# Designing a minibinder against the helical face of Cmr5

This site on Cmr5, a CRISPR type III-B protein from Archaeoglobi, mixes nonpolar side chains with acidic and basic ones. A binder has to cover the nonpolar surface while compensating any charges it shields from water. All structures and binding effects described here are computed, and none is an experimental measurement.

Target sequence: MRMFDKFGKACELLKDIPIAKEEKEGEKKEGEVTKSFLRKVYELLYEAEGKEDYILSVGYMVARKKSRHSVEFYKRLKNIVNSLSGDWDKVREDLRGMLEQVIKIGYIRAELGEDVCKKP

Starting binder, 73 residues: MSSEEEIKEEFEIAKEIIKILADDPDQEKFKIKILDKLYKKLKKQMRSTDSEEEKKYFVDKFEEFMIAIVEDQ

Backbone model:
């Protein structure tokens, strides 16, 4: 039985991708991956009807974001999604767990200035 | 004409339109309209097929379009 390394894959997904803090006064850095972007990626799991449907939805969001970092994130996410076996319910559950880690890692980086992926 | 060929042709036309609009910052809303229209059409086709090969093709074609949009700056 092969276990899906949720934390390891979450770290892989965010490697070398800057995470911008959400602007308190409405100022947004165009082209940056933000905490709200990561939360939206998580939310799309609930709307999707399959692997390809999910990947397409994230791609649409990336196309609107116009960020090279978000394109890199998309490519990594697509590879992870395509590497998961089983029906959509099983894949979605694995992705949910990984994306919960992604959101936490992103928050810790953006708000607290720490990178838990670099800790032993 | 297969649905894959229709999608391919539609994406090529959309890429040409986006290129024409890329030099005018006031055209951002038209670019978004084109993107939304293509996405909605592709999403509908994605959900109406049982072919895993077609689904992967649609993802790949949209990815090509997405990259073209992002790199056309």
């Amino acid at each position: 039985m092969r276990m899906f390394d949720k934390f390891g894959k979450a770290c892989e997904l965010l490697k070398d991708i800057p995470i911008a803090k959400e602007e308190k006064e409405g100022e947004k850095k165009e082209g940056e991956v933000t905490k709200s972007f990561l939360r939206k990626v998580y939310e799309l799991l609930y709307e999707a009807e399959g692997k390809e449907d999910y990947i397409l939805s994230v791609g649409y969001m990336v196309a609107r974001k116009k960020s090279r970092h978000s394109v890199e994130f998309y490519k990594r996410l697509k590879n992870i999604v395509n590497s998961l076996s089983g029906d959509w319910d099983k894949v979605r559950e694995d992705l949910r767990g990984m994306l919960e880690q992604v959101i936490k890692i992103g928050y810790i980086r953006a708000e607290l200035g720490e990178d838990v992926c670099k800790k032993p | 004409m297969s649905s894959e060929e229709e999608i391919k042709e539609e994406f090529e036309i959309a890429k040409e339109i986006i290129k024409i609009l890329a030099d005018d910052p006031d055209q951002e809303k038209f670019k978004i309209k084109i993107l939304d229209k293509l996405y909605k059409k592709l999403k509908k086709q994605m959900r109406s097929t049982d072919s895993e090969e077609e689904k992967k093709y649609f993802v790949d074609k949209f990815e090509e379009f997405m990259i073209a949009i992002v790199e056309d700056q």

The binder presents helices 2 and 3 to the target. Every substitution is on the binder, and each variant is built from the running best, which changes only where stated.

## Helix 2 and the surface around target L56

Bearing M46I and I69Y, the binder is predicted to bind more strongly. On helix 2, I46 keeps methionine's contacts with target E52, D53 and L56. On helix 3, Y69 rests against target A63 and K66, which isoleucine only grazed. The larger ring plausibly covers more surface, though either substitution could be responsible. Both are carried forward.

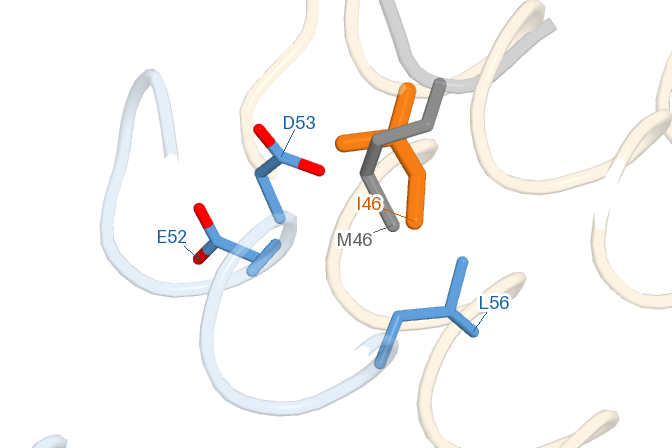
M46I beside target E52, D53 and L56, with the old side chain gray, the new one orange and target residues blue. Only one of the repeated predictions is pictured each time, with dashes for its possible hydrogen bonds; the text counts only contacts that most of the models share.

Assuming the binder acquires L42G and K43Q, the complex is expected to be far less stable. Binder L42 and K43 both lie against target L56, and the lysine also bonds to target D53 and S57. The variant cannot be placed reliably. Glycine removes a nonpolar side chain and may also loosen helix 2.

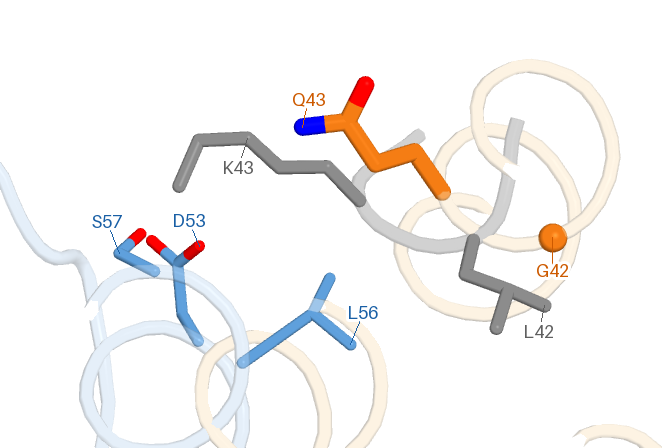
K43Q and L42G, overlaid on the earlier design's pose, with target D53, L56 and S57.

With K43L and E63W in place, predicted binding falls sharply. Neither replacement can keep the original salt bridge, from binder K43 to target D53 or from binder E63 to target K78. Lost charge pairing is a possible cause, but no dependable arrangement emerges to check it against.

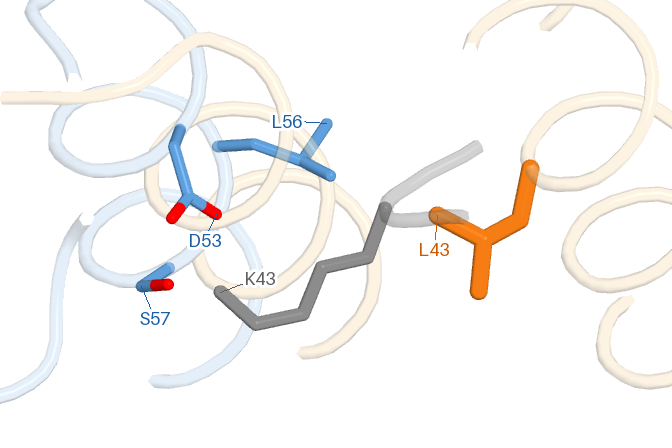
K43L, overlaid on the earlier design's pose, with target D53, L56 and S57.

I7Y and Y39F on the binder leave modelled binding about level with the running best. Position 7, on helix 1, makes no steady target contact. On helix 2, F39 loses tyrosine's hydrogen bond to target S57 but still meets target L56, S57 and Y60, suggesting that the hydroxyl is dispensable.

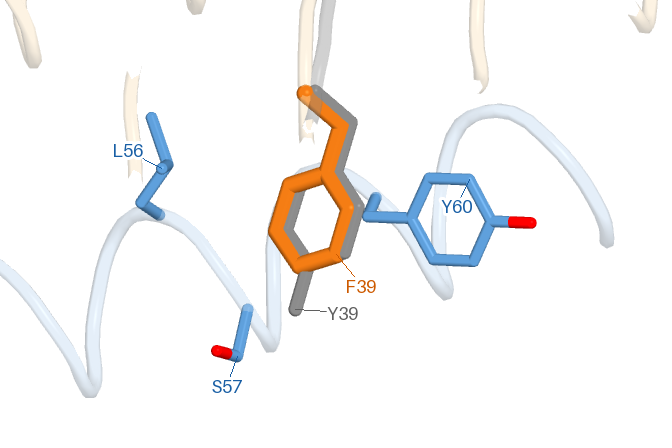
Y39F with target L56, S57 and Y60.

## The edges near target K66, E52 and D53

Computed for E28M and K55A: essentially unaltered binding. M28 gives up a salt bridge to target K66, while A55 still touches target E52, now joined by binder K56. Salt bridges at an exposed edge compete with water, which may explain why this one seems expendable.

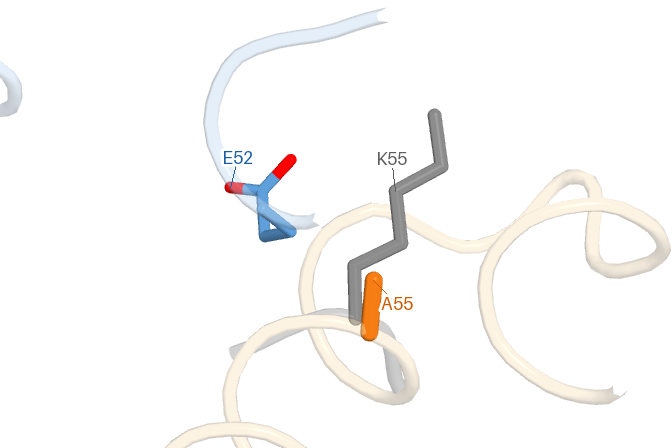
K55A beside target E52.

Bearing E63P and V70A, the binder is predicted to bind much less strongly. P63 loses the salt bridge to target K78, and A70 retreats from target K66 and V71. Binder L35 also loses target Y60, A63 and R64. Proline may distort helix 3 enough to shift the neighbouring helix.

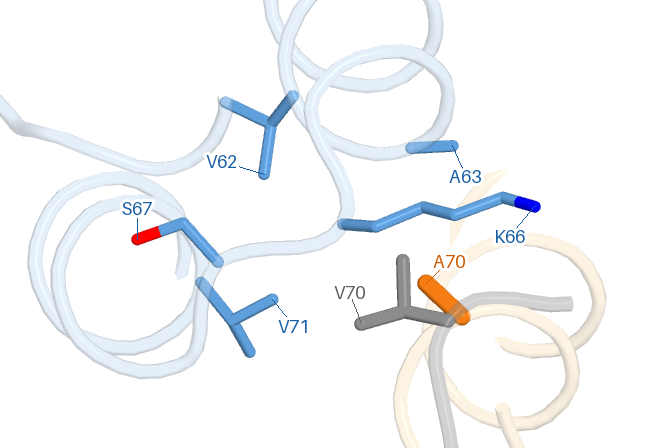
V70A with target V62, A63, K66, S67 and V71.

Assuming the binder acquires K29E, K43Q and Q73S, the modelled complex is more stable. Position 29 has no steady target contact. Q43 gives up lysine's bonds to target D53 and S57, and terminal S73 stays against target K66 without glutamine's hydrogen bond. These contacts do not explain the gain. All three are carried forward, and the tolerance of K43Q here points to L42G in the earlier loss.

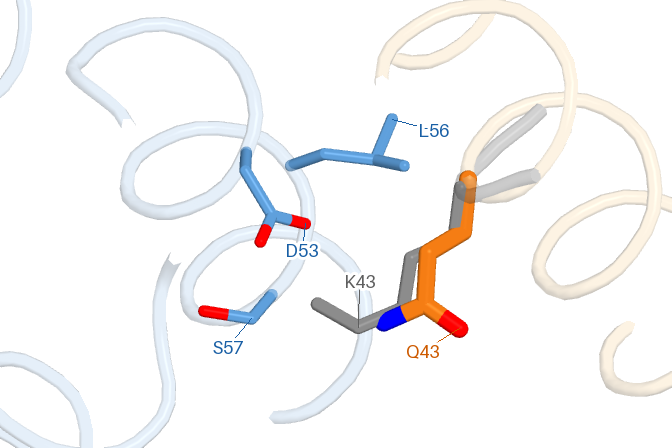
K43Q with target D53, L56 and S57.

## Target L56 and its acidic neighbours

With E6I, I18V and L42A in place, predicted binding drops steeply. The two helix 1 positions have no steady target contact in the running best, whereas L42 touches target L56. Shortening residue 42 again coincides with an uncertain binding geometry, suggesting that its bulk matters, although the other substitutions could disturb the fold.

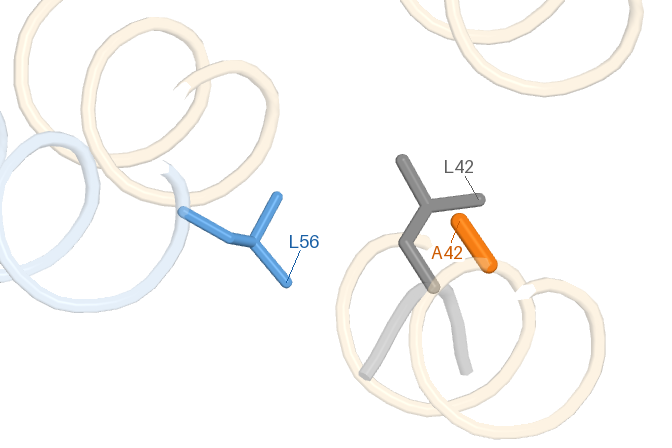
L42A, overlaid on the earlier design's pose, with target L56.

Q43H, R47T and V59L on the binder put computed binding far below the running best. H43 gains a hydrogen bond to target D53, and L59 reaches target L56. T47, however, loses arginine's salt bridges to target E49 and D53. Leaving that acidic pair without its positive partner may outweigh the additions.

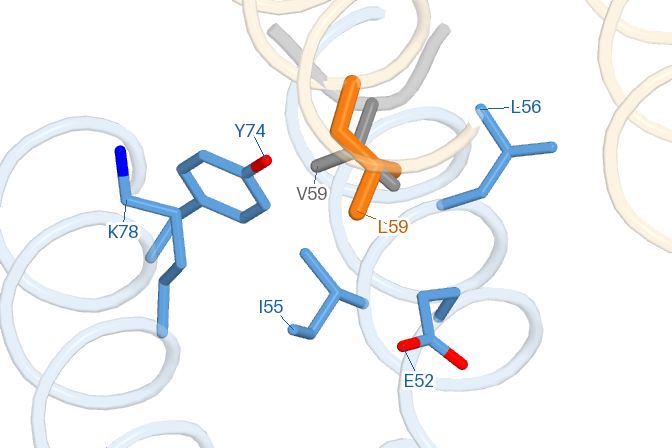
V59L with target E52, I55, L56, Y74 and K78.

Computed for E52T and K61L: tighter binding. Binder E52, on helix 3, sits close to the target's own E52, and neutral threonine probably relieves that repulsion while making little contact. Binder K56 gains a hydrogen bond to target N82. Position 61 has no steady target contact but could contribute indirectly. Both substitutions join the running best.

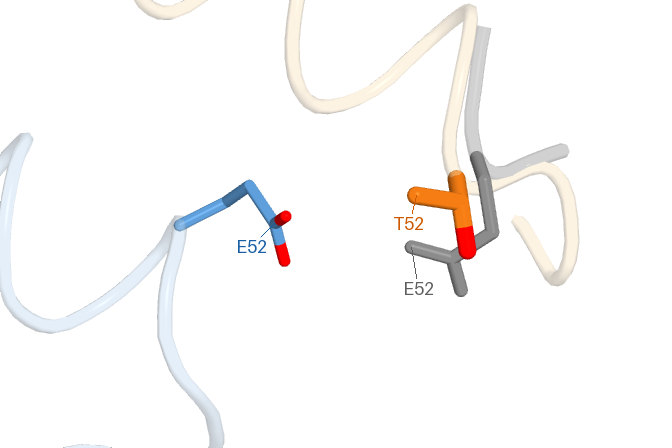
Binder substitution E52T beside target E52.

Bearing R47V and Y69A, the binder is expected to bind far less strongly. V47 cannot form salt bridges with target E49 and D53, and A69 no longer reaches target A63. Either loss could matter, and new hydrogen bonds from binder Y39 and Q43 apparently fail to compensate.

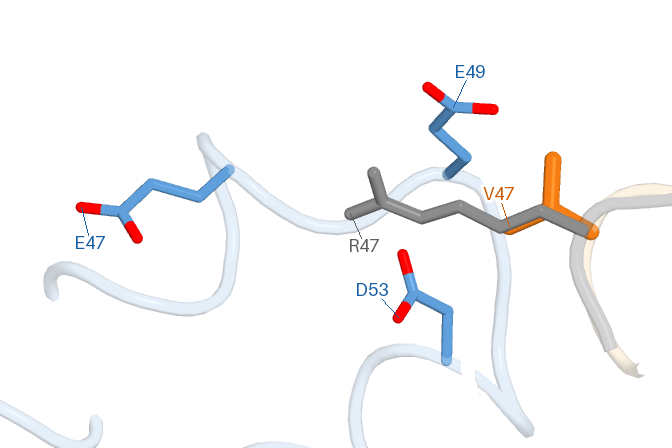
R47V with target E47, E49 and D53.

## The central surface and basic flank

Assuming the binder acquires Y39F, L42K and F62Y, the complex is predicted to be less stable. F39 keeps its contacts, K42 still meets target L56, and Y62 keeps target L56 and Y60 but leaves target G59. Since Y39F is tolerated earlier, the added charge or hydroxyl near this nonpolar patch is the likelier cause.

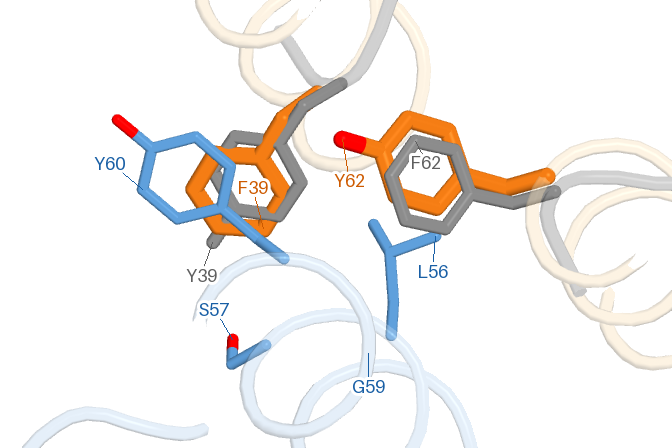
Y39F and F62Y with target L56, S57, G59 and Y60.

With I32A, E63K and M66I in place, modelled binding falls. A32 loses a glancing contact with target R64, K63 sets a positive charge beside target K78, and I66 lacks methionine's reach to target V62 and V71. Repulsion and poorer coverage are both reasonable explanations.

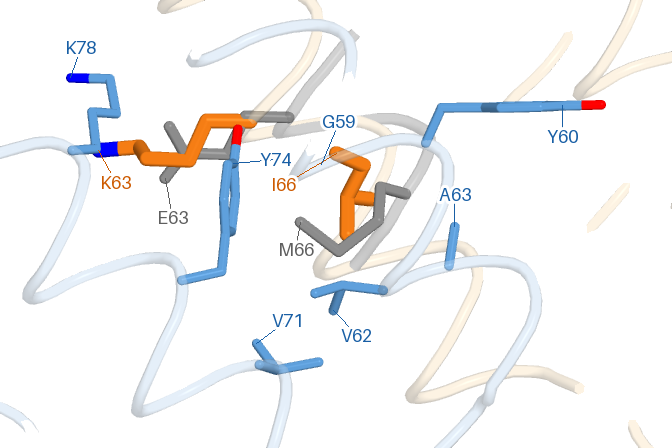
M66I and E63K with target G59, Y60, V62, A63, V71, Y74 and K78.

V70I and S73Q on the binder: predicted binding is roughly flat against the running best. I70 exchanges target V71 for target V62 and A63, and both substituted positions remain against target K66. This end of the binder seems to accommodate a modest increase in size.

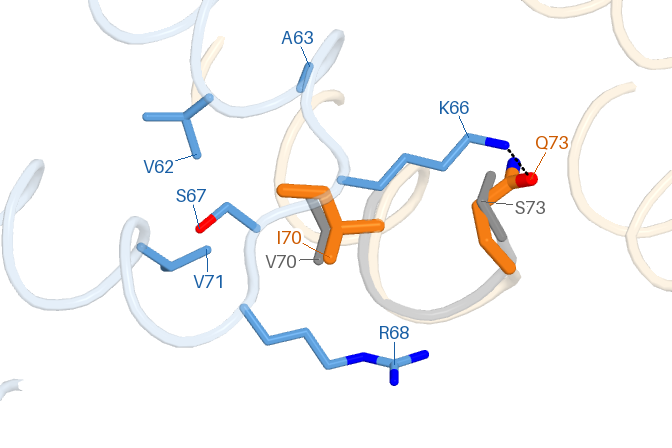
V70I and S73Q with target V62, A63, K66, S67, R68 and V71.

Computed for E28D, L42F and E63V: much weaker binding. The shorter D28 loses target K66, F42 still touches target L56, and V63 meets target Y74 and K78 without a salt bridge. Binder M66 also loses target G59 and V62. Given the earlier tolerance of E28M, the missing charge at 63 or extra bulk at 42 is more suspect.

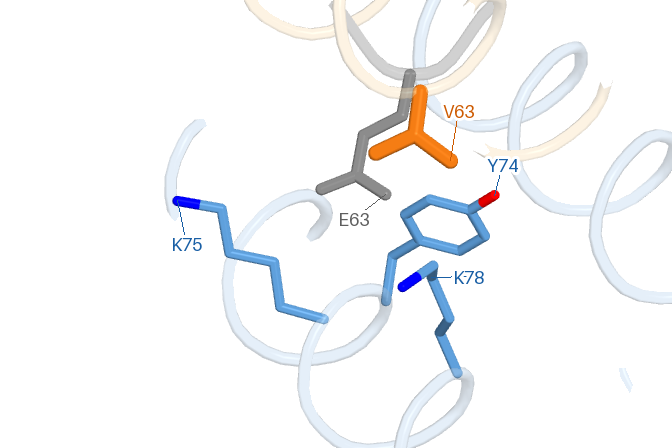
E63V with target Y74, K75 and K78.

Bearing E63R and V70F, the binder has far weaker predicted binding. Its position on the target is unresolved, so the new contacts are unknown. Arginine may repel target K78, glutamate's former partner, and phenylalanine may crowd the space valine occupies beside target K66 and V71.

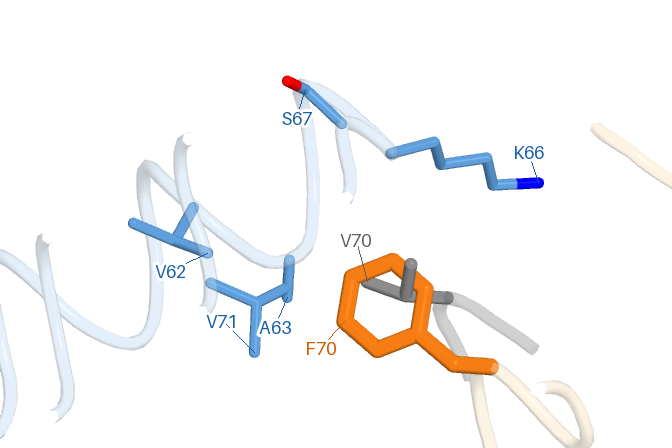
V70F, overlaid on the earlier design's pose, with target V62, A63, K66, S67 and V71.

Assuming the binder acquires K37S and Y39F, the complex is expected to be about as stable as before. Position 37 makes no lasting target contact, and F39 preserves the ring's contacts with target L56, S57 and Y60. Again the hydroxyl appears unnecessary.

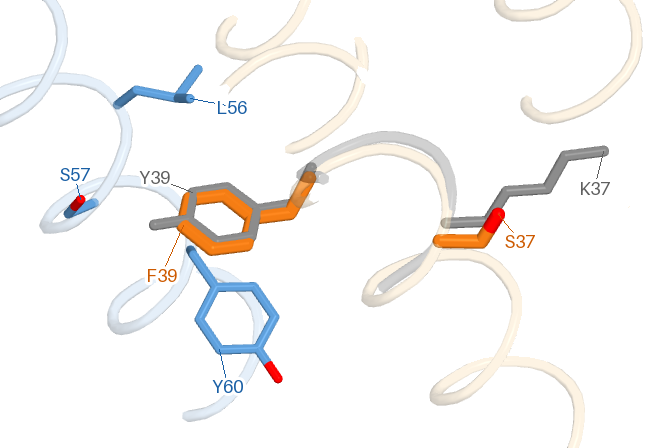
Y39F and K37S with target L56, S57 and Y60.

With V59M, D60S and Y69I in place, computed binding falls a long way. M59 adds contact with target L56, but S60 loses a salt bridge to target K78, and I69 only brushes target A63 and K66. Those losses may explain the drop, though a cost from enlarging residue 59 is also possible.

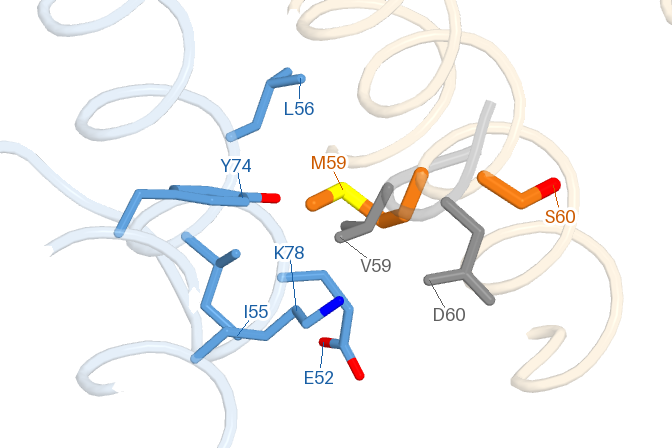
V59M and D60S with target E52, I55, L56, Y74 and K78.

## The whole interface

The overall best design carries K29E, K43Q, M46I, E52T, K61L, I69Y and Q73S. It is predicted to bind far better than the start, with a confidently modelled interface.

Final sequence: MSSEEEIKEEFEIAKEIIKILADDPDQEEFKIKILDKLYKKLQKQIRSTDSTEEKKYFVDLFEEFMIAYVEDS

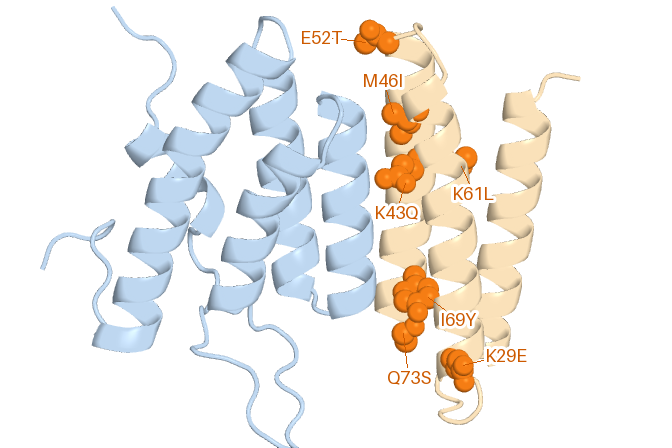
The final complex, with the target pale blue, the binder pale orange and side chains that differ from the start as orange spheres.

Because substitutions always come in groups, the preferences at individual positions are inferences. The predictions favor a nonpolar centre: binder L42 and I46 against target L56, L35 and F62 against target Y60, M66 reaching target V62 and V71, and Y69 over target A63. Binder position 39 accepts tyrosine or phenylalanine, and position 70 valine or isoleucine.

Around that centre, they favor complementary charge: binder R47 against target E49 and D53, binder D60 and E63 against target K78, and a neutral residue 52 opposite target E52. They argue against replacing binder L42, especially with something smaller, enlarging V59, shrinking Y69, neutralizing R47, or removing or reversing the charge of E63.